# Reshaping a minibinder's interface with hemerythrin

This site on hemerythrin, an oxygen-carrying iron protein, posed a mixed chemical problem: a phenylalanine- and tryptophan-bearing surface lay among threonines, carboxylates and lysines. A binder had to cover nonpolar atoms without stranding the charges beside them.

Target sequence: MGKHAIPEPYKWNDSFQVFYDSIDKQHQGLFDGVFAVEKAPGDGGKLAALVKIVGDHFSAEEAMMTAKNYPAFSDHKAKHDEFLGTIKGLSAPVDGKTVDFAKDWLVNHIKEIDFGYKGKL

Starting 70-residue binder: SYEGMTPEQMIDKAMDADDGQDEMMSLVNKYKKLGEYDGKAAAIAKELMKLMVEKYDEEKERRAKRAAQQ

Predicted complex (target, then binder):
């Protein structure tokens, strides 16, 4: 259970800014992807799209970290791999408790982990 | 260590960690990987995944209940 409030409706807002335009845009896409699954939990296409968007975002964020030799890269990637592995195991329909778990993870990952790279990439 | 624990005991311990969601997911993914070679480990992975989501939901509801009483 994380420390940060989950926005309702589930949408990115300025409190999540990391101040890299590409990453902030990708984060908005993650919020939209989770929200789409929430509103249509039986839609396997929306689940597959979420998994793809999450994977592509993690790869892009990790590439920025490796390009700068970011000291916490390995620990950060480990958290990415764990979440991606978890959502790859899901099947539609996606249970509402599982959606809430994912919402909480994403909010707290951004504010507790991603905020660590502000100004360093 | 999780040695000698039932799946429920493992999840309860993992949830108490500082980053409990990440610790619980790490535990699930460990057993998923072992499950590629061992059907018993694969069954444990499925049980851990279910317990992880259930324990998170129980904690969420517990917090919502406390907030409504304040």
């Amino acid at each position: 259970m994380g420390k940060h409030a989950i926005p309702e409706p589930y949408k990115w807002n300025d409190s999540f800014q990391v101040f890299y335009d590409s990453i902030d845009k990708q984060h908005q896409g993650l919020f939209d992807g989770v929200f789409a699954v929430e509103k249509a939990p039986g839609d396997g296409g929306k689940l597959a799209a979420l998994v793809k968007i999450v994977g592509d975002h993690f790869s892009a964020e990790e590439a920025m970290m490796t390009a700068k030799n970011y000291p916490a890269f390995s620990d950060h990637k480990a958290k990415h791999d764990e979440f991606l592995g978890t959502i790859k195991g899901l099947s539609a329909p996606v249970d509402g408790k599982t959606v809430d778990f994912a919402k909480d993870w994403l909010v707290n990952h951004i504010k507790e982990i991603d905020f660590g790279y502000k100004g360093k990439l | 260590s999780y040695e000698g624990m039932t799946p429920e005991q493992m999840i309860d311990k993992a949830m108490d960690a500082d980053d409990g969601q990440d610790e619980m997911m790490s535990l699930v993914n460990k057993y998923k990987k072992l499950g590629e070679y061992d059907g018993k480990a694969a069954a444990i992975a499925k049980e851990l995944m279910k317990l992880m989501v259930e324990k998170y939901d129980e904690e969420k509801e517990r917090r919502a209940k406390r907030a409504a009483q304040q």

All structures, and all effects on binding, were computed rather than measured. Each mutant was made from the incumbent, the best binder up to that point, and every mutation was in the binder.

## 1. Gln21 to Asn, Asp22 to Lys, Lys60 to Ala

In helix 2, Gln21 touched target Phe101 and Trp105, while Asp22 bonded to target Lys79 and Trp105. Lys60, in helix 3, met target Met1 and Asp100. Predicted binding was greatly reduced, and the complex could not be modelled reliably. Repulsion between Lys22 and target Lys79 may have compounded the loss of salt bridges.

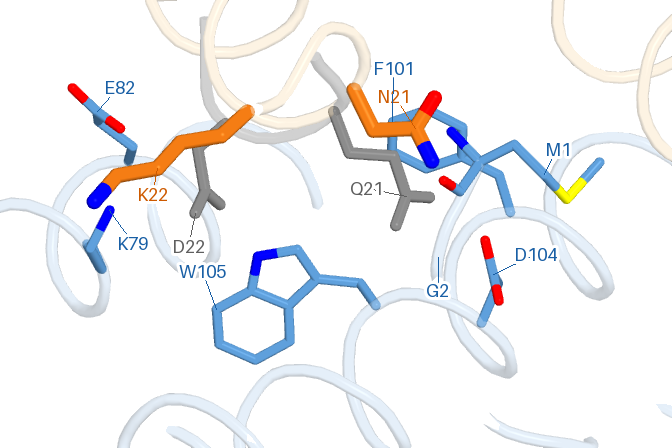
Gln21 to Asn and Asp22 to Lys, overlaid on the incumbent's pose near target Lys79, Phe101 and Trp105, with old side chains gray, new ones orange and target residues blue. Only one of the repeated predictions is pictured each time, with dashes for its possible hydrogen bonds; the text counts only contacts that most of the models share.

## 2. Asp22 to Tyr, Lys32 to Met

Asp22 formed a salt bridge with target Lys79, and Lys32, farther along helix 2, hydrogen-bonded to the backbone of target Gly85. The pair was predicted to boost binding greatly, and this mutant became the incumbent. Tyr22 lay against target Ala78, Lys79 and Glu82, Met32 covered target Gly89, and binder Asn29 gained hydrogen bonds to target Thr86. Covering the target helix probably outweighed the lost polar bonds, though neither mutation was tested alone.

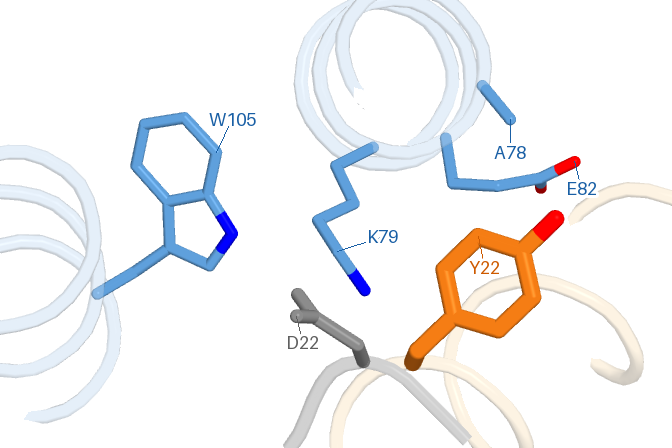
Asp22 to Tyr, with target Ala78, Lys79, Glu82 and Trp105.

## 3. Met52 to Val, Arg63 to Lys

In helix 3, Met52 rested on target Phe101, and Arg63 held target Met1. Predicted binding was much weaker. Both replacements kept those partners, and Lys63 bonded to the backbone of target Gly2, but binder Gln21 and Met25 lost target Trp105 and Thr86, respectively. The short, branched valine may have unsettled the packing around the aromatic patch.

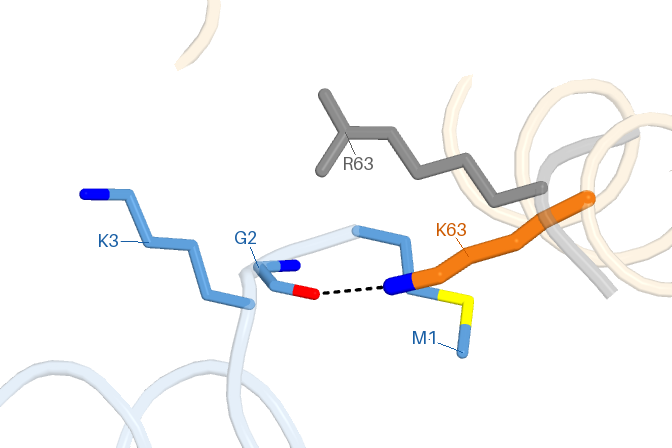
Arg63 to Lys, with target Met1, Gly2 and Lys3.

## 4. Met15 to Phe, Met25 to Ile, Ser26 to Tyr

Met15, in helix 1, had no lasting target contact. Met25 spanned target Glu82, Phe83, Thr86 and Phe101, while Ser26 grazed Glu82. The combination was computed to be highly unfavorable. Phe15 reached target Met1 and Tyr26 added little, while Ile25 lost Phe83 and Thr86 and binder Gln21 left the aromatic patch. Isoleucine probably lacked methionine's reach.

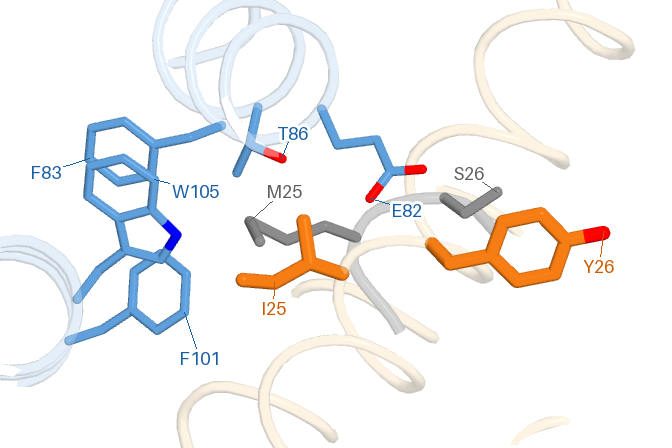
Met25 to Ile and Ser26 to Tyr, with target Glu82, Phe83, Thr86 and Phe101.

## 5. Met32 to His, Lys60 to Tyr

Met32 covered target Gly89, and Lys60 paired with target Asp100. The mutations were predicted to impair binding severely. His32 only brushed Gly89, and Tyr60 moved onto target Ile6. Losing both packing and a charge pair apparently cost more than a new salt bridge from binder Arg63 to target Asp104 returned.

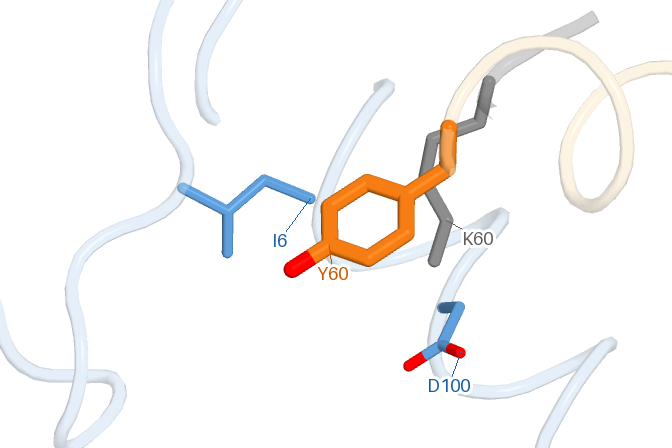
Lys60 to Tyr, with target Ile6 and Asp100.

## 6. Glu8 to Lys, Ser26 to Lys

Glu8, in helix 1, made no persistent contact, and Ser26 scarcely reached target Glu82. Predicted binding was improved, and both lysines were carried forward. Lys26 leaned on Glu82, and binder Gln21 recovered its original hydrogen bond to the backbone of target Phe101. A longer, positive side chain plausibly suited the glutamate, although no salt bridge appeared. Lys8 found no partner but may have contributed indirectly.

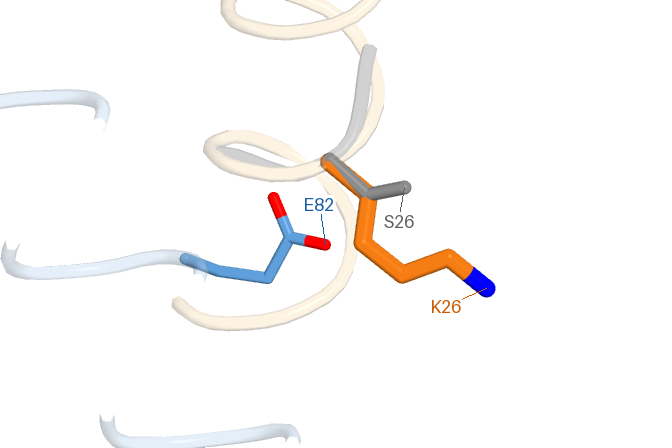
Ser26 to Lys, with target Glu82.

## 7. Gly20 to Ser, Val53 to Phe, Lys55 to Gly

Val53, in helix 3, touched target Lys97 and Thr98, whereas Gly20 and Lys55 had no regular target partners. Predicted binding was stronger, making this mutant the incumbent. Phe53 reached target Leu90, Thr98 and Phe101, Ser20 grazed target Met1, and Gly55 stayed unengaged. Binder Tyr56 shifted its hydrogen bonding to target Gly2 and Asp104. The larger ring probably filled nonpolar space better, though its contribution was not isolated.

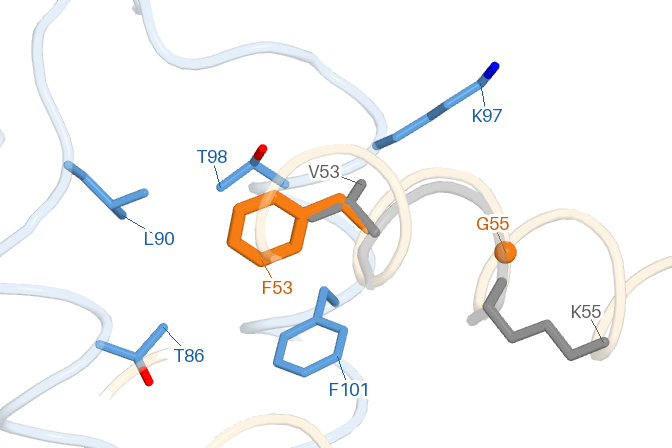
Val53 to Phe and Lys55 to Gly, with target Leu90, Lys97, Thr98 and Phe101.

## 8. Ser20 to Gly, Gln21 to Met, Tyr22 to Asp

Ser20 skimmed target Met1, Gln21 lay on target Phe101 and Trp105, and Tyr22 covered target Ala78, Lys79 and Glu82. The set was predicted to diminish binding sharply. Gly20 had no partner, Met21 packed more widely but lacked glutamine's bond to the Phe101 backbone, and Asp22 restored the Lys79 salt bridge. As mutant 2 suggested, that bridge seemed a poor substitute for a ring.

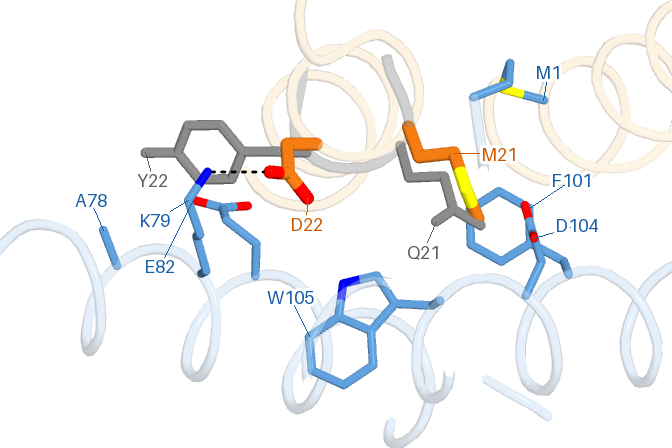
Gln21 to Met and Tyr22 to Asp, with target Lys79, Glu82, Phe101 and Trp105.

## 9. Tyr22 to Phe, Phe53 to Gln

Tyr22 lay over target Ala78, Lys79 and Glu82, and Phe53 over target Leu90, Thr98 and Phe101. Predicted binding was far weaker. Phe22 kept tyrosine's partners, whereas Gln53 hydrogen-bonded to Thr98 but lost Leu90 and Phe101. Reduced nonpolar packing at position 53 was the likelier cause, although the missing tyrosine hydroxyl could also have mattered.

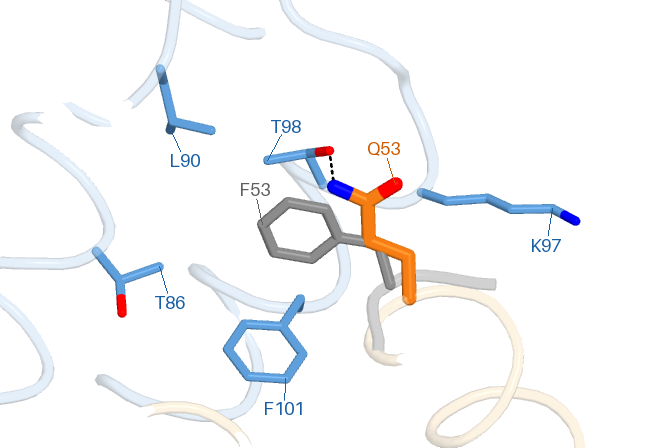
Phe53 to Gln, with target Leu90, Thr98 and Phe101.

## 10. Met25 to Arg, Lys60 to Pro

Met25 sat centrally, against target Phe83 and Phe101 among others. Lys60 by now touched target Met1 and paired with target Asp104. The mutations were computed to be strongly unfavorable, and no dependable binding arrangement emerged. Arginine probably forced a charge into nonpolar surroundings, while proline may have distorted helix 3.

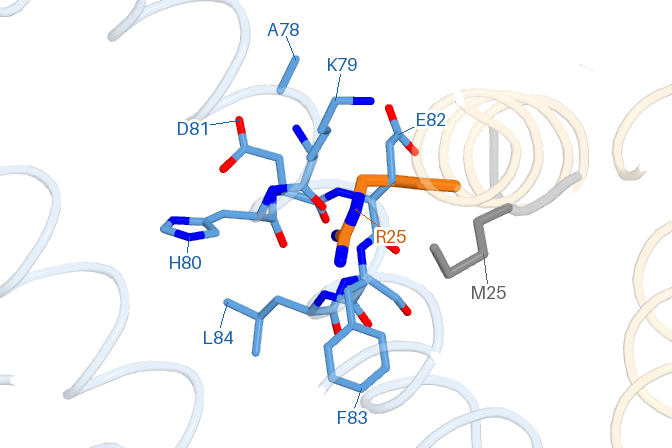
Met25 to Arg, overlaid on the incumbent's pose near target Lys79, Glu82 and Phe83.

## 11. Tyr56 to Phe, Glu59 to Asp

Tyr56 contacted target Met1, Phe101 and Asp104, hydrogen-bonding to Asp104 and the backbone of target Gly2. Glu59 touched Met1. Predicted binding was essentially unchanged, and the incumbent stayed. Phe56 lost the hydrogen bonds but lay against target Asp100, Phe101 and Asp104, while Asp59 lost contact. The ring apparently mattered more than its hydroxyl.

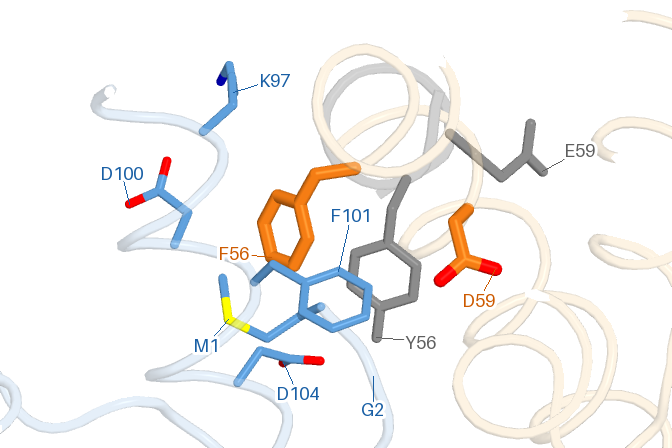
Tyr56 to Phe and Glu59 to Asp, with target Met1, Gly2, Phe101 and Asp104.

## 12. Gln21 to Val, Phe53 to His

Gln21 bonded to the backbone of target Phe101 and touched target Trp105, while Phe53 reached target Leu90, Thr98 and Phe101. The pair was predicted to impair binding greatly. Val21 gave up the backbone bond and Trp105. His53 hydrogen-bonded to Thr98 but missed Leu90, as glutamine had. Polarity seemed unsuited to position 53, though valine may have shared responsibility.

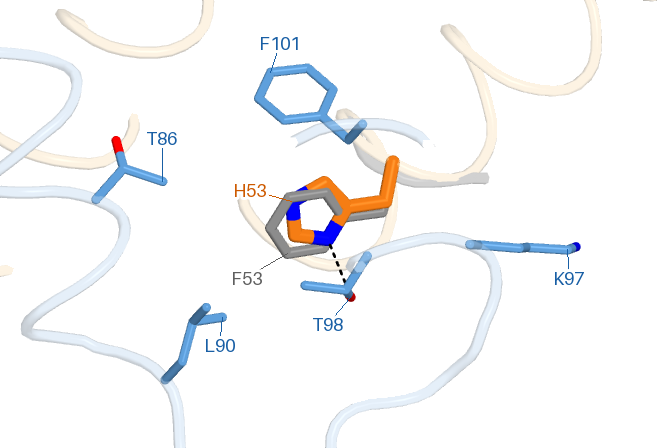
Phe53 to His, with target Leu90, Lys97, Thr98 and Phe101.

## 13. Met32 to Lys, Tyr56 to Trp

Met32 rested on target Gly89, and Tyr56 sat among target Met1, Phe101 and Asp104. Predicted binding was reduced. Trp56 kept similar packing and a hydrogen bond to Asp104. Lys32 traded Gly89 for the backbone of target Gly85, and binder Asn29 lost its bond to the backbone of target Thr86. The helix 2 changes offered one explanation, and tryptophan's bulk another.

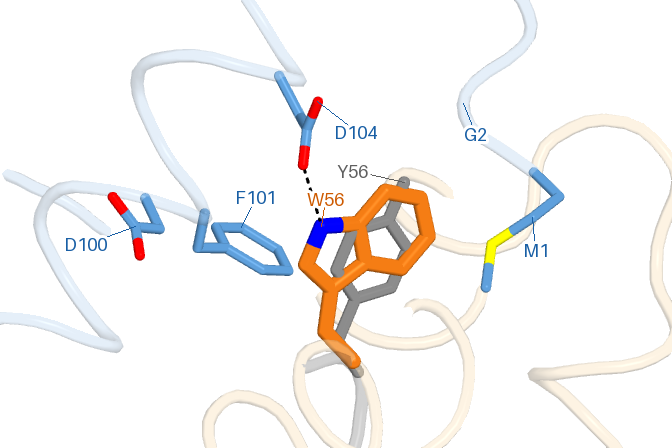
Tyr56 to Trp, with target Met1, Gly2, Phe101 and Asp104.

## 14. Tyr56 to Arg, Asp57 to Lys

Tyr56 covered target Phe101 and Asp104, while Asp57 touched target Lys97 and lay near the like-charged target Asp100. Predicted binding was drastically weaker, and the binder could not be placed with confidence. Any relief of repulsion was probably outweighed by removing the ring and bringing positive charges near Lys97.

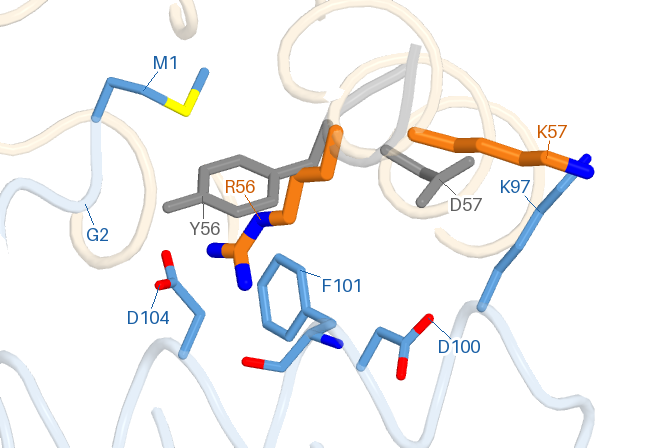
Tyr56 to Arg and Asp57 to Lys, overlaid on the incumbent's pose near target Lys97, Asp100, Phe101 and Asp104.

## 15. Glu59 to Gln, Lys60 to Arg, Arg63 to Thr

These helix 3 residues all touched target Met1, and Lys60 also paired with target Asp104. Predicted binding was about the same, so the incumbent was retained. Gln59 hydrogen-bonded to Asp104, Arg60 kept the salt bridge and spread over target Met1, Gly2 and Ile6, and Thr63 met Gly2. These gains may have been offset, since binder Met32 and Tyr56 lost contacts.

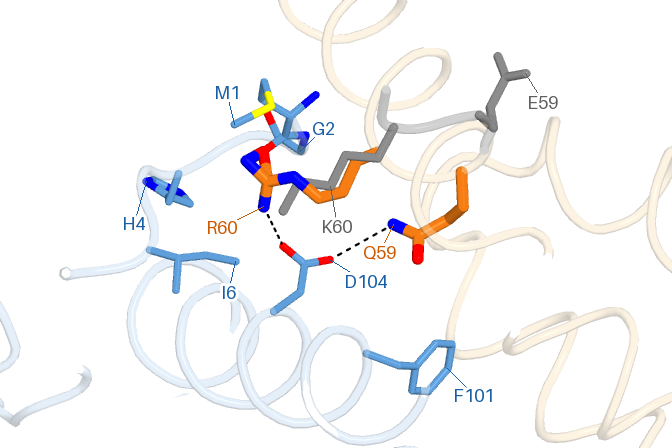
Lys60 to Arg and Glu59 to Gln, with target Met1, Gly2, Ile6 and Asp104.

## 16. Tyr22 to Asp, Lys26 to Ser, Met32 to Arg

Tyr22 covered target Ala78, Lys79 and Glu82, Lys26 leaned on Glu82, and Met32 lay over target Gly89. The set was predicted to diminish binding. Asp22 bonded again to target Lys79 and Trp105, but Ser26 and Arg32 made only glancing contact. Polar bonds once more seemed unable to replace the packing along this target helix.

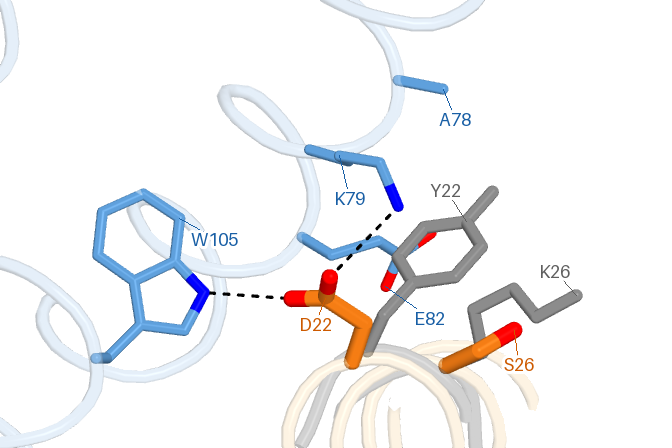
Tyr22 to Asp and Lys26 to Ser, with target Ala78, Lys79, Glu82 and Trp105.

## What the predictions favored

The best design overall was mutant 7: SYEGMTPKQMIDKAMDADDSQYEMMKLVNKYMKLGEYDGKAAAIAKELMKLMFEGYDEEKERRAKRAAQQ

It carried Glu8 to Lys, Gly20 to Ser, Asp22 to Tyr, Ser26 to Lys, Lys32 to Met, Val53 to Phe and Lys55 to Gly. Its predicted binding was far stronger than the starting binder's, and its interface was modelled with confidence.

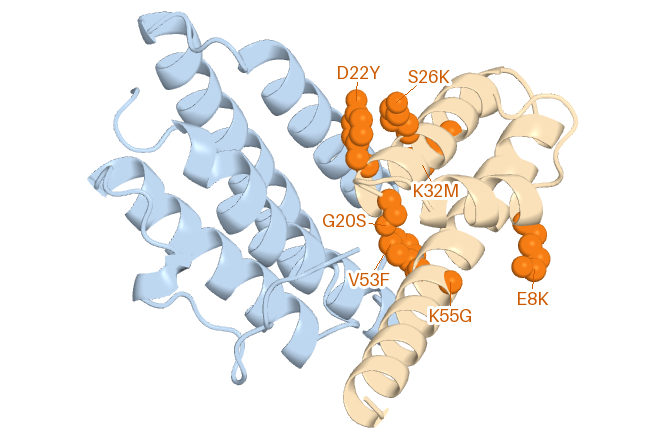
The final complex, with the target pale blue, the binder pale orange and the side chains that differ from the start as orange spheres.

Because mutations came in groups, preferences at single positions remained inferences. The predictions favored surrounding target Phe101 with nonpolar binder side chains: flexible methionines at 25 and 52, phenylalanine at 53 reaching target Leu90, and tyrosine or phenylalanine at 56. Glutamine at 21 added both packing and a backbone hydrogen bond.

Along the target helix from Ala78 to Gly89, they favored surface coverage from an aromatic ring at binder position 22, lysine at 26 and methionine at 32. Binder Asn29 supplied hydrogen bonds and binder Asp19 paired with target Lys79, although neither was varied. At binder position 60, lysine or arginine suited the nearby target aspartates, while 59 and 63 appeared more tolerant.

The changes to avoid, by these predictions, were shorter side chains at binder positions 21, 25 and 52, polar ones at 53, charges at 22, 25, 32 and 56, and loss of the positive charge at 60. Across the site, the predictions generally favored keeping close packing over trading it for a hydrogen bond or salt bridge.